# Side-chain replacements in an antibody Fv modelled against acyl carrier protein

The target was an acyl carrier protein from Alphaproteobacteria.

Target sequence (residues cited without a prefix): MADFQEIVEHIIGHLRKVVPPGTEIAAESRIVGDLGLDSLVVMNFVMALEDDFDVSLTMDSLAKVETVGDLARTLEALTKR

Starting Fv (heavy chain H:, light chain L:, each numbered sequentially): VH: DVQLQESGPSLVKPSQTLSLTCSVTGDSVTSDRWSWIRKFPGNRLEYMGYVSRKGNAYYNPSLKSRISITRDTSKNQYYLDLNSVTTEDTATYYCANWLLSYWGQGTLVTVSA VL: DIVLTQSPATLSVTPGNSVSLSCRASQSVWIRFHWYQQKSHESPRLLIKFASVLESGIPSRFSGSGSGTDFTLSINSVETEDFGMYFCQQADQRPSTFGGGTKLEIK

Backbone model:
């Protein structure tokens, strides 16, 4: 099982593919607000994570996700079930 | 530019396995989820399943014991196998990506004795 | 399974008029909700993704709205090329499902 830091790095790896070069990304970065991503890019990114971790990210799970760290905690919890 | 092309038999006998190939060009079979959808006579669409970016498959429960979706990354293709077909499996079969923004042209498969 | 019920089954319209097509879900669908057009002997074409986002290359006379269980596809000033079948799809819960379709035909 990947730990929290490994999951964060994995998420950042995906985000680097879709943000402008040179954009700083950290666990506290807000996925929509700080990184300039529109909702379509976010939804494709979410799908990639679902496939990588073999989980289903539901509306209820994502409703409380704002930052990269929030998403990593959600993924960590889902992969330990 | 992404293109998908279905290939396989147009006629399959009852109780046999229906096997189709989707050839993907313009994108890698590992960079998206790749789906199979079918359209029955009477315009009913059914989502059959997909193969994920990691190669894991998801199947519609209505087909679960009969369906297999696999891929070959070296050929950039993915496949549908549907076992034990009946005349009720007669449909036009489409391959498509996850968002269903790219579709193949469709292939009609008739199940008949 | 989430059942998608499209209404009306057939909608007759004179070109130049505007129409709305309805899709009602048996359970709440958040955002993975899409609209497709399919003309005779063609593959379906994605029109609206994520309930309200216009797919690239689709005319701006098409729009989508709704949330939860009620979704609408609107076509402002219908053109002759718009006649055909329209399907809704949800991909929020497995298995993904489609509506039964609405036929848009010339009055």
């Amino acid at each position: 099982m990947a730990d929290f830091q490994e999951i964060v790095e994995h998420i950042i790896g995906h985000l680097r593919k879709v943000v402008p070069p040179g954009t700083e990304i950290a666990a506290e970065s807000r996925i929509v607000g700080d990184l300039g991503l529109d909702s379509l890019v976010v939804m494709n990114f979410v799908m990639a994570l679902e496939d990588d971790f073999d989980v289903s990210l539901t509306m209820d799970s994502l409703a409380k996700v704002e930052t990269v760290g929030d998403l990593a905690r959600t993924l960590e919890a889902l992969t330990k079930r | 530019d992404v293109q998908l092309q279905e290939s396989g038999p147009s006629l399959v006998k009852p109780s046999q396995t229906l096997s189709l190939t989707c050839s993907v060009t313009g994108d890698s079979v590992t960079s998206d989820r790749w789906s199979w959808i079918r359209k029955f006579p009477g315009n009913r669409l059914e989502y059959m399943g997909y193969v994920s970016r990691k190669g894991n498959a998801y199947y519609n429960p209505s087909l679960k014991s009969r369906i297999s979706i696999t891929r070959d990354t070296s050929k950039n293709q993915y496949y549908l196998d549907l076992n034990s077909v009946t005349t009720e499996d007669t449909a036009t079969y489409y391959c498509a990506n996850w968002l269903l923004s790219y579709w193949g042209q469709g292939t009609l498969v008739t199940v008949s004795a | 399974d989430i059942v998608l019920t499209q209404s009306p089954a057939t909608l007759s319209v004179t070109p130049g008029n505007s129409v709305s097509l309805s899709c009602r879900a048996s359970q709440s669908v958040w955002i993975r909700f899409h609209w497709y057009q399919q003309k005779s002997h063609e593959s379906p074409r994605l029109l609206i993704k994520f309930a309200s986002v216009l797919e690239s290359g689709i005319p701006s006379r098409f729009s989508g709205s709704g949330s939860g269980t009620d979704f609408t596809l609107s076509i402002n000033s219908v053109e002759t090329e718009d006649f055909g079948m329209y399907f809704c799809q949800q991909a929020d819960q497995r298995p993904s499902t489609f509506g039964g379709g609405t036929k848009l035909e010339i009055k």

All structures and effects described here were computed, and none was confirmed by experiment.

## 1. H:K54R

Judged against the starting design, the first incumbent, the H:K54R variant's predicted hold on the target was neither firmer nor looser. The CDR-H2 lysine rested against target D52, and arginine kept that contact while adding a salt bridge to it. Either positive side chain appeared adequate beside this carboxylate, and the lysine was retained.

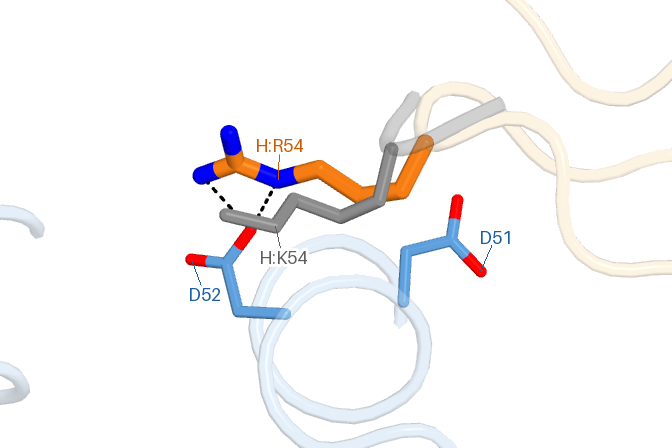
H:K54R is shown near D51 and D52, with the old side chain in gray, the new one in orange and target residues in blue. Here and below, any dashes link polar atoms that lie close in one sampled model; a bond that most other predictions lack is treated as absent in the text.

## 2. H:R33E

When H:R33E was put into the binder, predicted affinity for the target fell. In CDR-H1, H:R33 lay against M47 and D51 and formed salt bridges with E50 and D51. The glutamate variant could not be placed reliably on the target, plausibly because charge reversal turned attraction into repulsion. It was not carried forward.

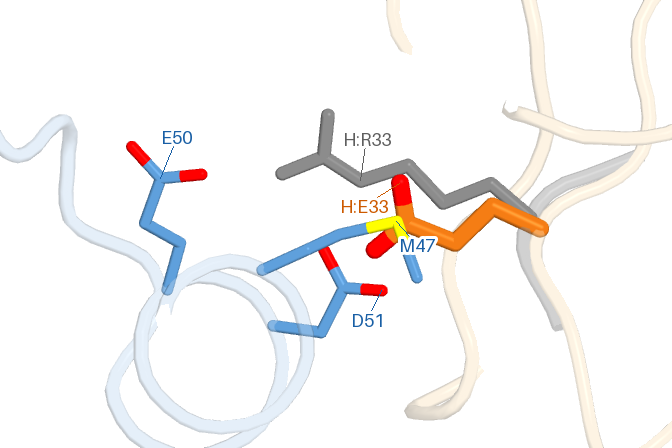
H:R33E is superimposed on the incumbent's pose beside target M47, E50 and D51.

## 3. H:R33S and H:W98T

Modelled binding with H:R33S and H:W98T worsened. Serine could not reproduce the salt bridges of H:R33, and threonine offered far less surface than the CDR-H3 tryptophan that had covered M47. No dependable binding mode emerged. Either loss could have been responsible, and the incumbent stood.

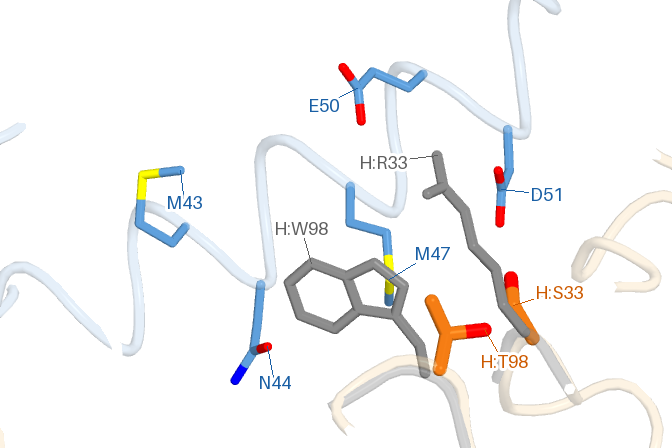
H:R33S and H:W98T are overlaid on the incumbent's pose with target M43, N44, M47, E50 and D51.

## 4. H:N56G

The H:N56G replacement hurt predicted binding and was dropped. This CDR-H2 asparagine only grazed D54, yet the glycine variant had no well-defined pose. So marginal a contact did not readily explain the result, although glycine may have made the loop too flexible.

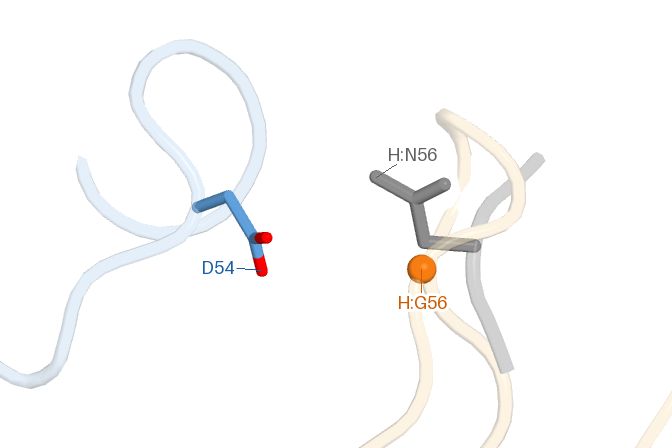
H:N56G is shown beside target D54.

## 5. H:K54Y and L:R32Y

With H:K54Y and L:R32Y, the binder was predicted to grip the target less well. H:K54 had touched D52, while L:R32 in CDR-L1 had lain along M43 and paired with the charge of E50. The variant's placement was uncertain, and it was set aside. Removing positive charge opposite an acidic surface was a likely cause, but the replacements were not tested separately.

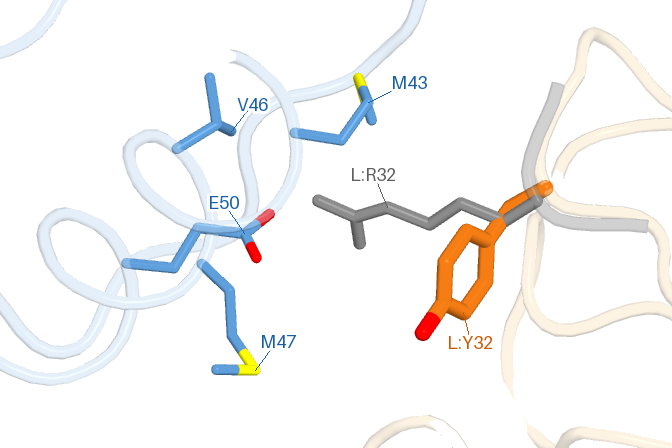
L:R32Y is superimposed on the incumbent's pose near target M43, V46, M47 and E50.

## 6. L:K49I

Relative to the incumbent, the L:K49I variant's computed hold was essentially unchanged. The framework lysine made no persistent contact with the target, and isoleucine only just reached L40. The position seemed too peripheral for a hydrophobic side chain to matter much, and the starting design remained the incumbent.

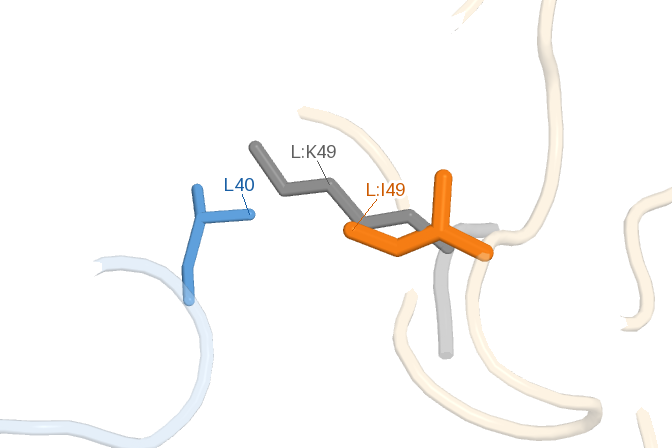
L:K49I is shown near target L40.

## 7. H:R33E and H:S52R

When H:R33E and H:S52R were introduced together, expected affinity fell. The salt bridges from H:R33 to E50 and D51 were again forfeited, while arginine replaced a CDR-H2 serine that had sat against D51. No reliable pose was found, suggesting that a nearby positive charge could not make up for the reversal at H:33. Neither replacement was kept.

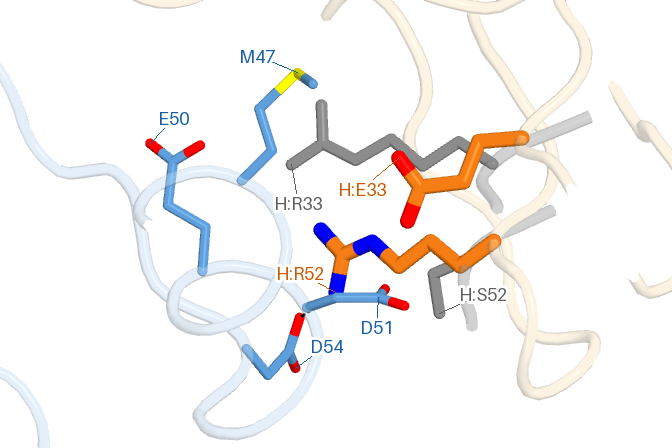
H:R33E and H:S52R are shown with target M47, E50, D51 and D54.

## 8. H:W98R

Predicted binding with H:W98R improved greatly, and this variant became the incumbent. Tryptophan had simply leaned on M47. Arginine preserved that packing, donated a hydrogen bond to the M47 backbone and formed salt bridges with E50 and D51. It probably suited this boundary between nonpolar and acidic surface because its aliphatic stem could lie along methionine while its guanidinium group reached the carboxylates.

The surrounding contacts also rearranged. H:R33 gave up its salt bridge to E50 and its packing against D51, while D54 gained a hydrogen bond from H:S52 and contact with H:K54. L:W30 left L62 and met S39.

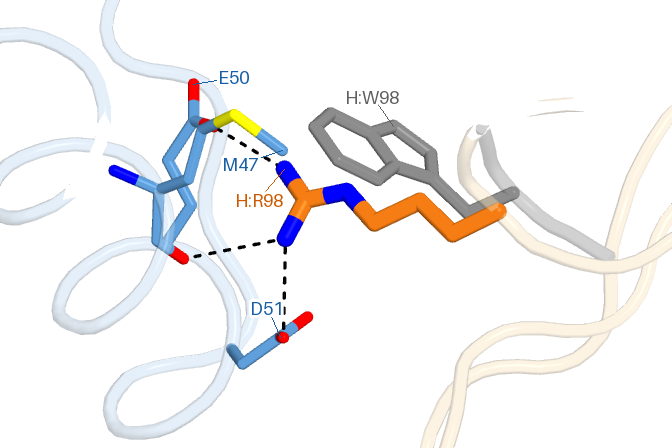
H:W98R is shown with target M47, E50 and D51, with the previous binder superimposed on the new pose.

## 9. L:R32L and L:F50M

The combination of L:R32L and L:F50M severely hurt modelled binding. In the incumbent, L:R32 contacted M43, bridged to E50 and hydrogen-bonded to the L57 backbone, while L:F50 in CDR-L2 covered L40, M43 and M47. Leucine could supply none of those polar interactions, and methionine lacked the rigid aromatic face. Either deficit might explain why the variant had no credible pose, and it was discarded.

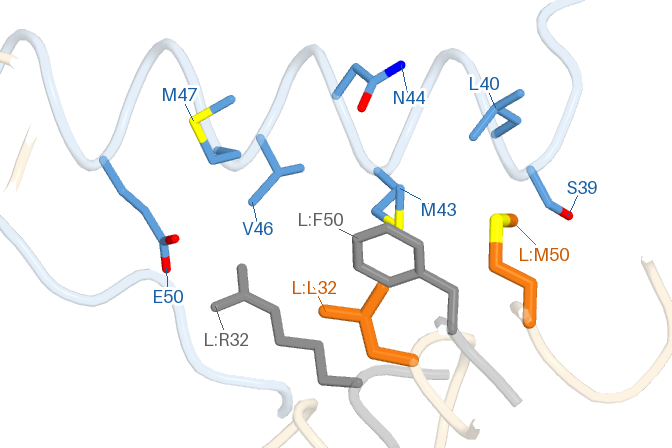
L:R32L and L:F50M are shown with target residues including L40, M43, M47 and E50.

## 10. L:W30M and L:I31L

With L:W30M and L:I31L, the binder's predicted grip was much weaker, so the incumbent stayed. The CDR-L1 tryptophan had spanned S39, V42, M43 and M59, whereas methionine reached only M59. Leucine kept the isoleucine's contacts with S39 and M43. In CDR-L3, L:D92 and L:Q93 parted from T58, and L:D92 lost its hydrogen bond to the M59 backbone. The pattern suggested that the broad indole mattered, although a contribution from L:I31L could not be excluded.

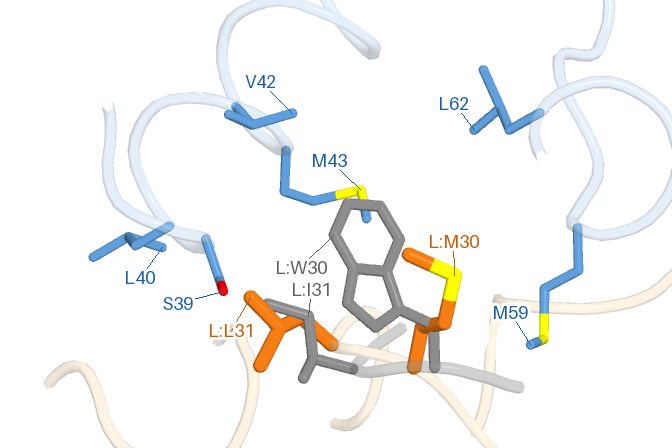
L:W30M and L:I31L are shown with target residues including S39, V42, M43 and M59.

## 11. L:W30H and L:Q93Y

Judged against the incumbent, the variant carrying L:W30H and L:Q93Y had a far looser computed hold. Histidine, like methionine before it, retained only M59. Tyrosine at L:93 also settled against M59, abandoning the glutamine's contact with T58 and hydrogen bond to D60. Elsewhere, L:I31 left S39, L:V53 left L40 and H:K54 moved from D54 to D52. Reduced hydrophobic coverage and the missing hydrogen bond were both plausible causes, and the pair was not adopted.

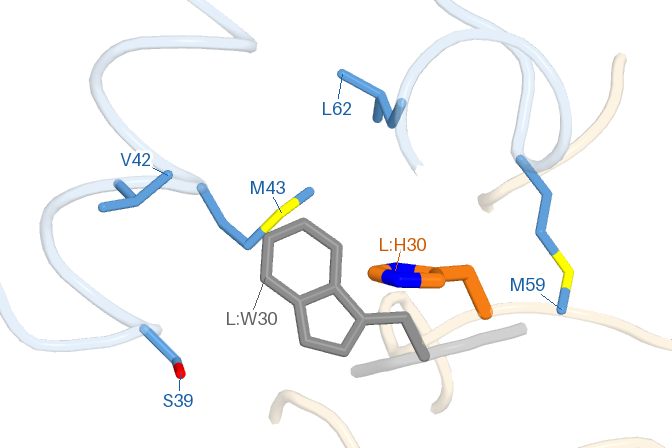
L:W30H is shown with target S39, V42, M43, M59 and L62.

## 12. H:R53Y and L:D92Y

When H:R53Y and L:D92Y were put into the binder, predicted affinity fell sharply. H:R53 in CDR-H2 had contacted D51 and formed a salt bridge with D52. Tyrosine instead lay against D52 and hydrogen-bonded to it and to target H14. At L:92, tyrosine kept the T58 contact and the hydrogen bond to the M59 backbone but no longer packed against M59.

The pose shifted, and hydrogen bonds from H:S52 to D54 and from H:K54 to the D52 backbone disappeared. A new salt bridge between L:R94 and D54, and relief of the like-charge approach between H:D32 and D51, apparently did not compensate. Either bulky ring might have displaced the binder, and the incumbent was retained.

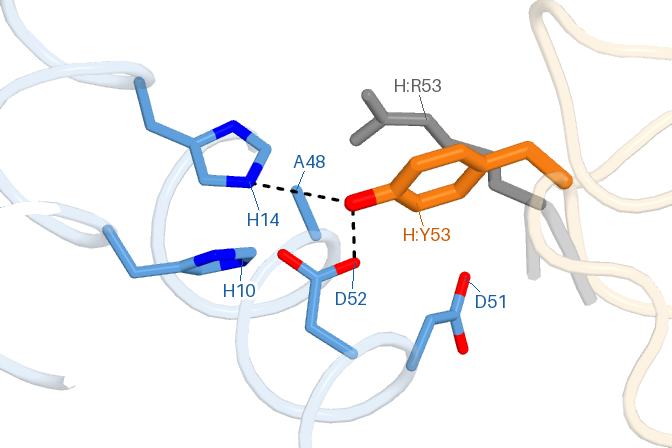
H:R53Y is shown near target H14, D51 and D52, with the previous binder overlaid on the new pose.

## 13. H:L99V and L:R94N

Computed binding with H:L99V and L:R94N held steady. Valine in CDR-H3 only brushed M47, against which leucine had packed, and asparagine in CDR-L3 lost the arginine's faint contacts with V55 and S56. H:R33 gained a hydrogen bond to the V55 backbone. The losses may have been minor or offset by this gain, and the incumbent did not change.

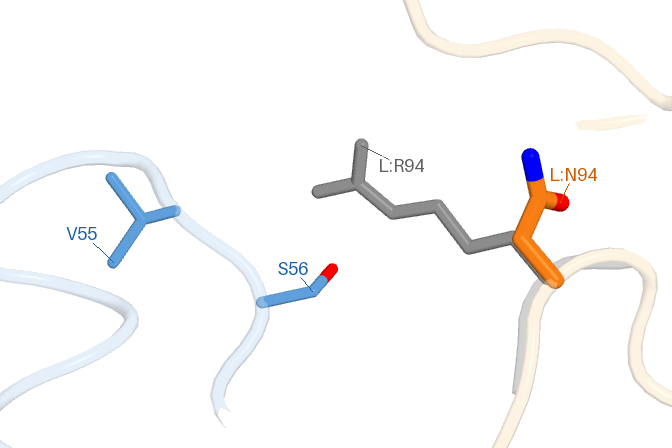
L:R94N is shown near target V55 and S56.

## 14. H:R53K and H:S101D

The H:R53K and H:S101D replacements helped predicted binding, and both joined H:W98R in the new incumbent. Lysine preserved the positive charge and the packing against D51, but the salt bridge moved from D52 to D51. Neither serine nor aspartate at H:101 in CDR-H3 engaged the target consistently. A better-placed ion pair or an indirect effect on the loop could have contributed, and the two could not be distinguished.

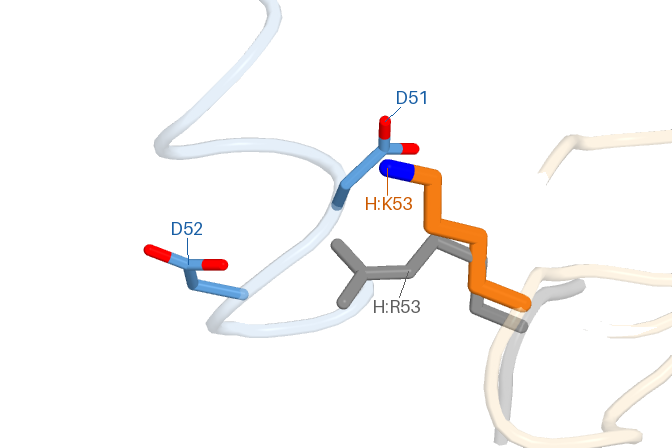
H:R53K is shown beside target D51 and D52.

## 15. H:S52N

With H:S52N, the binder was expected to grip the target far less well, and the serine was kept. Both side chains hydrogen-bonded to D54, so the local contact did not explain the decline. H:K54 gained contact with D52, while L:W30, L:V53 and L:Q93 lost S39, L40 and T58, respectively. The larger amide may have subtly altered how the Fv was seated.

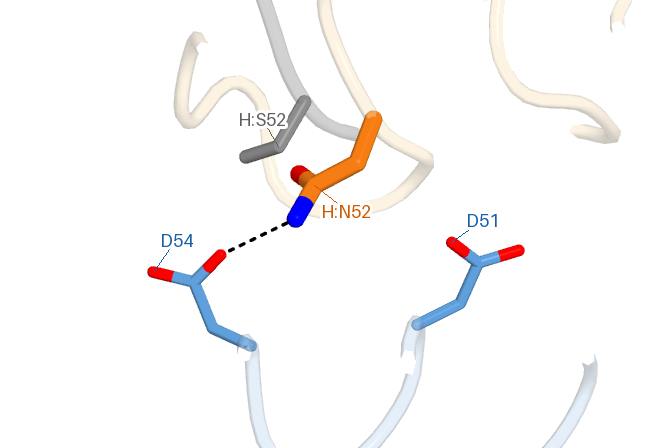
H:S52N is shown with target D51 and D54.

## 16. L:A51V and L:P95N

Compared with the incumbent, the variant with L:A51V and L:P95N had a firmer predicted hold, and both replacements were carried forward. Neither L:51 in CDR-L2 nor L:95 in CDR-L3 made lasting contact with the target, before or after. L:R94 gained a hydrogen bond to the D54 backbone, perhaps through a change in loop shape, but the benefit could not be assigned to either replacement. The light-chain contacts lost in variant 15 were lost here too, suggesting that they alone had not caused that decline.

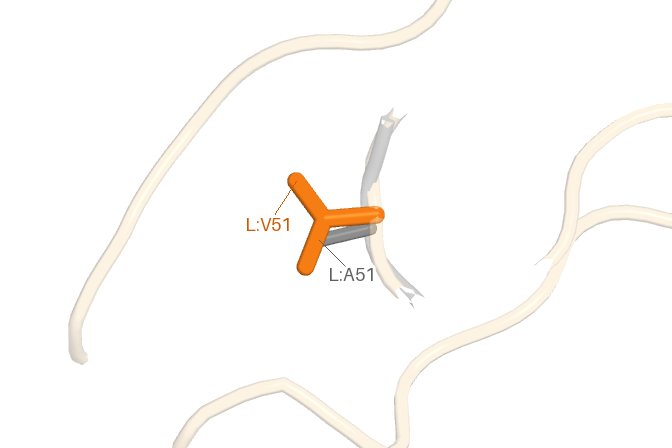
L:A51V is shown with no target residue near enough to be drawn.

## 17. H:L99V and L:R32I

When H:L99V and L:R32I were introduced, modelled affinity fell steeply, and the incumbent stood. At H:99, leucine and valine alike only skimmed M47. Isoleucine at L:32 lay against M43 and M47 but sacrificed the salt bridge to E50 and the hydrogen bond to the L57 backbone. L:W30 also lost V42, and L:D92 lost T58 and its bond to the M59 backbone, although H:K53 gained a salt bridge to D52 and L:V53 regained L40. Because H:L99V had been tolerated in variant 13, loss of the arginine was the likelier cause, though it was not isolated.

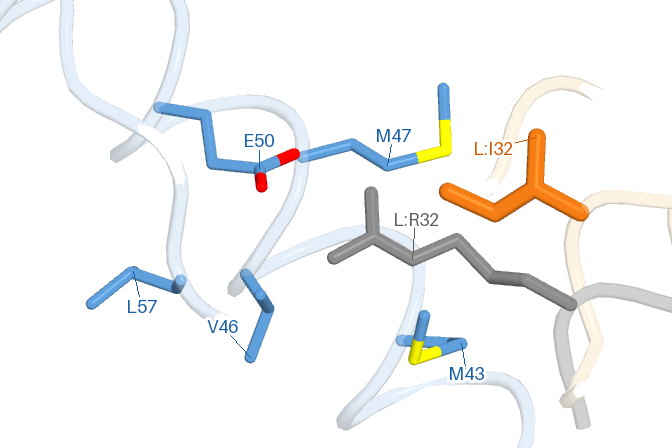
L:R32I is shown with target M43, V46, M47, E50 and L57.

## Final design and target preferences

Variant 16 was the best design overall, with far stronger predicted binding than the start. It carried H:R53K, H:W98R, H:S101D, L:A51V and L:P95N.

Final Fv: VH: DVQLQESGPSLVKPSQTLSLTCSVTGDSVTSDRWSWIRKFPGNRLEYMGYVSKKGNAYYNPSLKSRISITRDTSKNQYYLDLNSVTTEDTATYYCANRLLDYWGQGTLVTVSA VL: DIVLTQSPATLSVTPGNSVSLSCRASQSVWIRFHWYQQKSHESPRLLIKFVSVLESGIPSRFSGSGSGTDFTLSINSVETEDFGMYFCQQADQRNSTFGGGTKLEIK

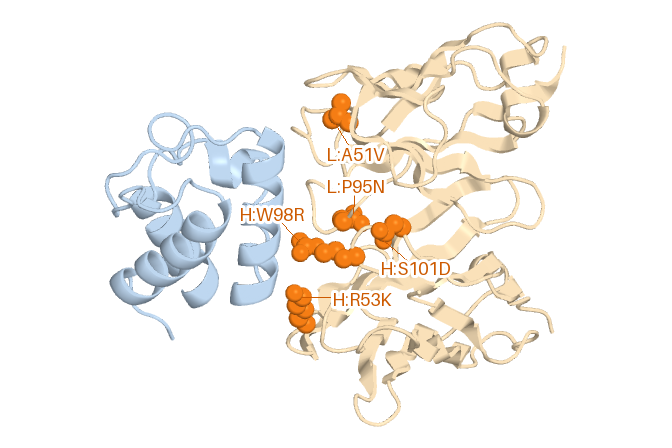
The final complex is shown with the target in pale blue, the binder in pale orange and side chains that differ from the start as orange spheres.

The predictions favored positive side chains facing the target's acidic stretch at E50, D51 and D52. The clearest evidence was for arginine at H:98, which combined packing against M47 with salt bridges to E50 and D51. H:R33 and H:K53 also paired with D51, and L:R32 linked E50, M43 and the L57 backbone. Lysine and arginine served about equally at H:54. Around D54, the preferred hydrogen-bonding residues were a small serine at H:52 and an asparagine at H:56.

Over the neighboring hydrophobic surface, the models favored broad aromatic side chains, with L:W30 against V42, M43, M59 and L62, and L:F50 against L40, M43 and M47. L:I31 added packing at S39 and M43, and L:D92 held the M59 backbone.

The predictions argued against a negative charge at H:33, asparagine at H:52 and glycine at H:56. On the less direct evidence of paired replacements, they also disfavored uncharged residues at L:32, smaller side chains at L:30, methionine at L:50 and tyrosines at H:53 and L:92.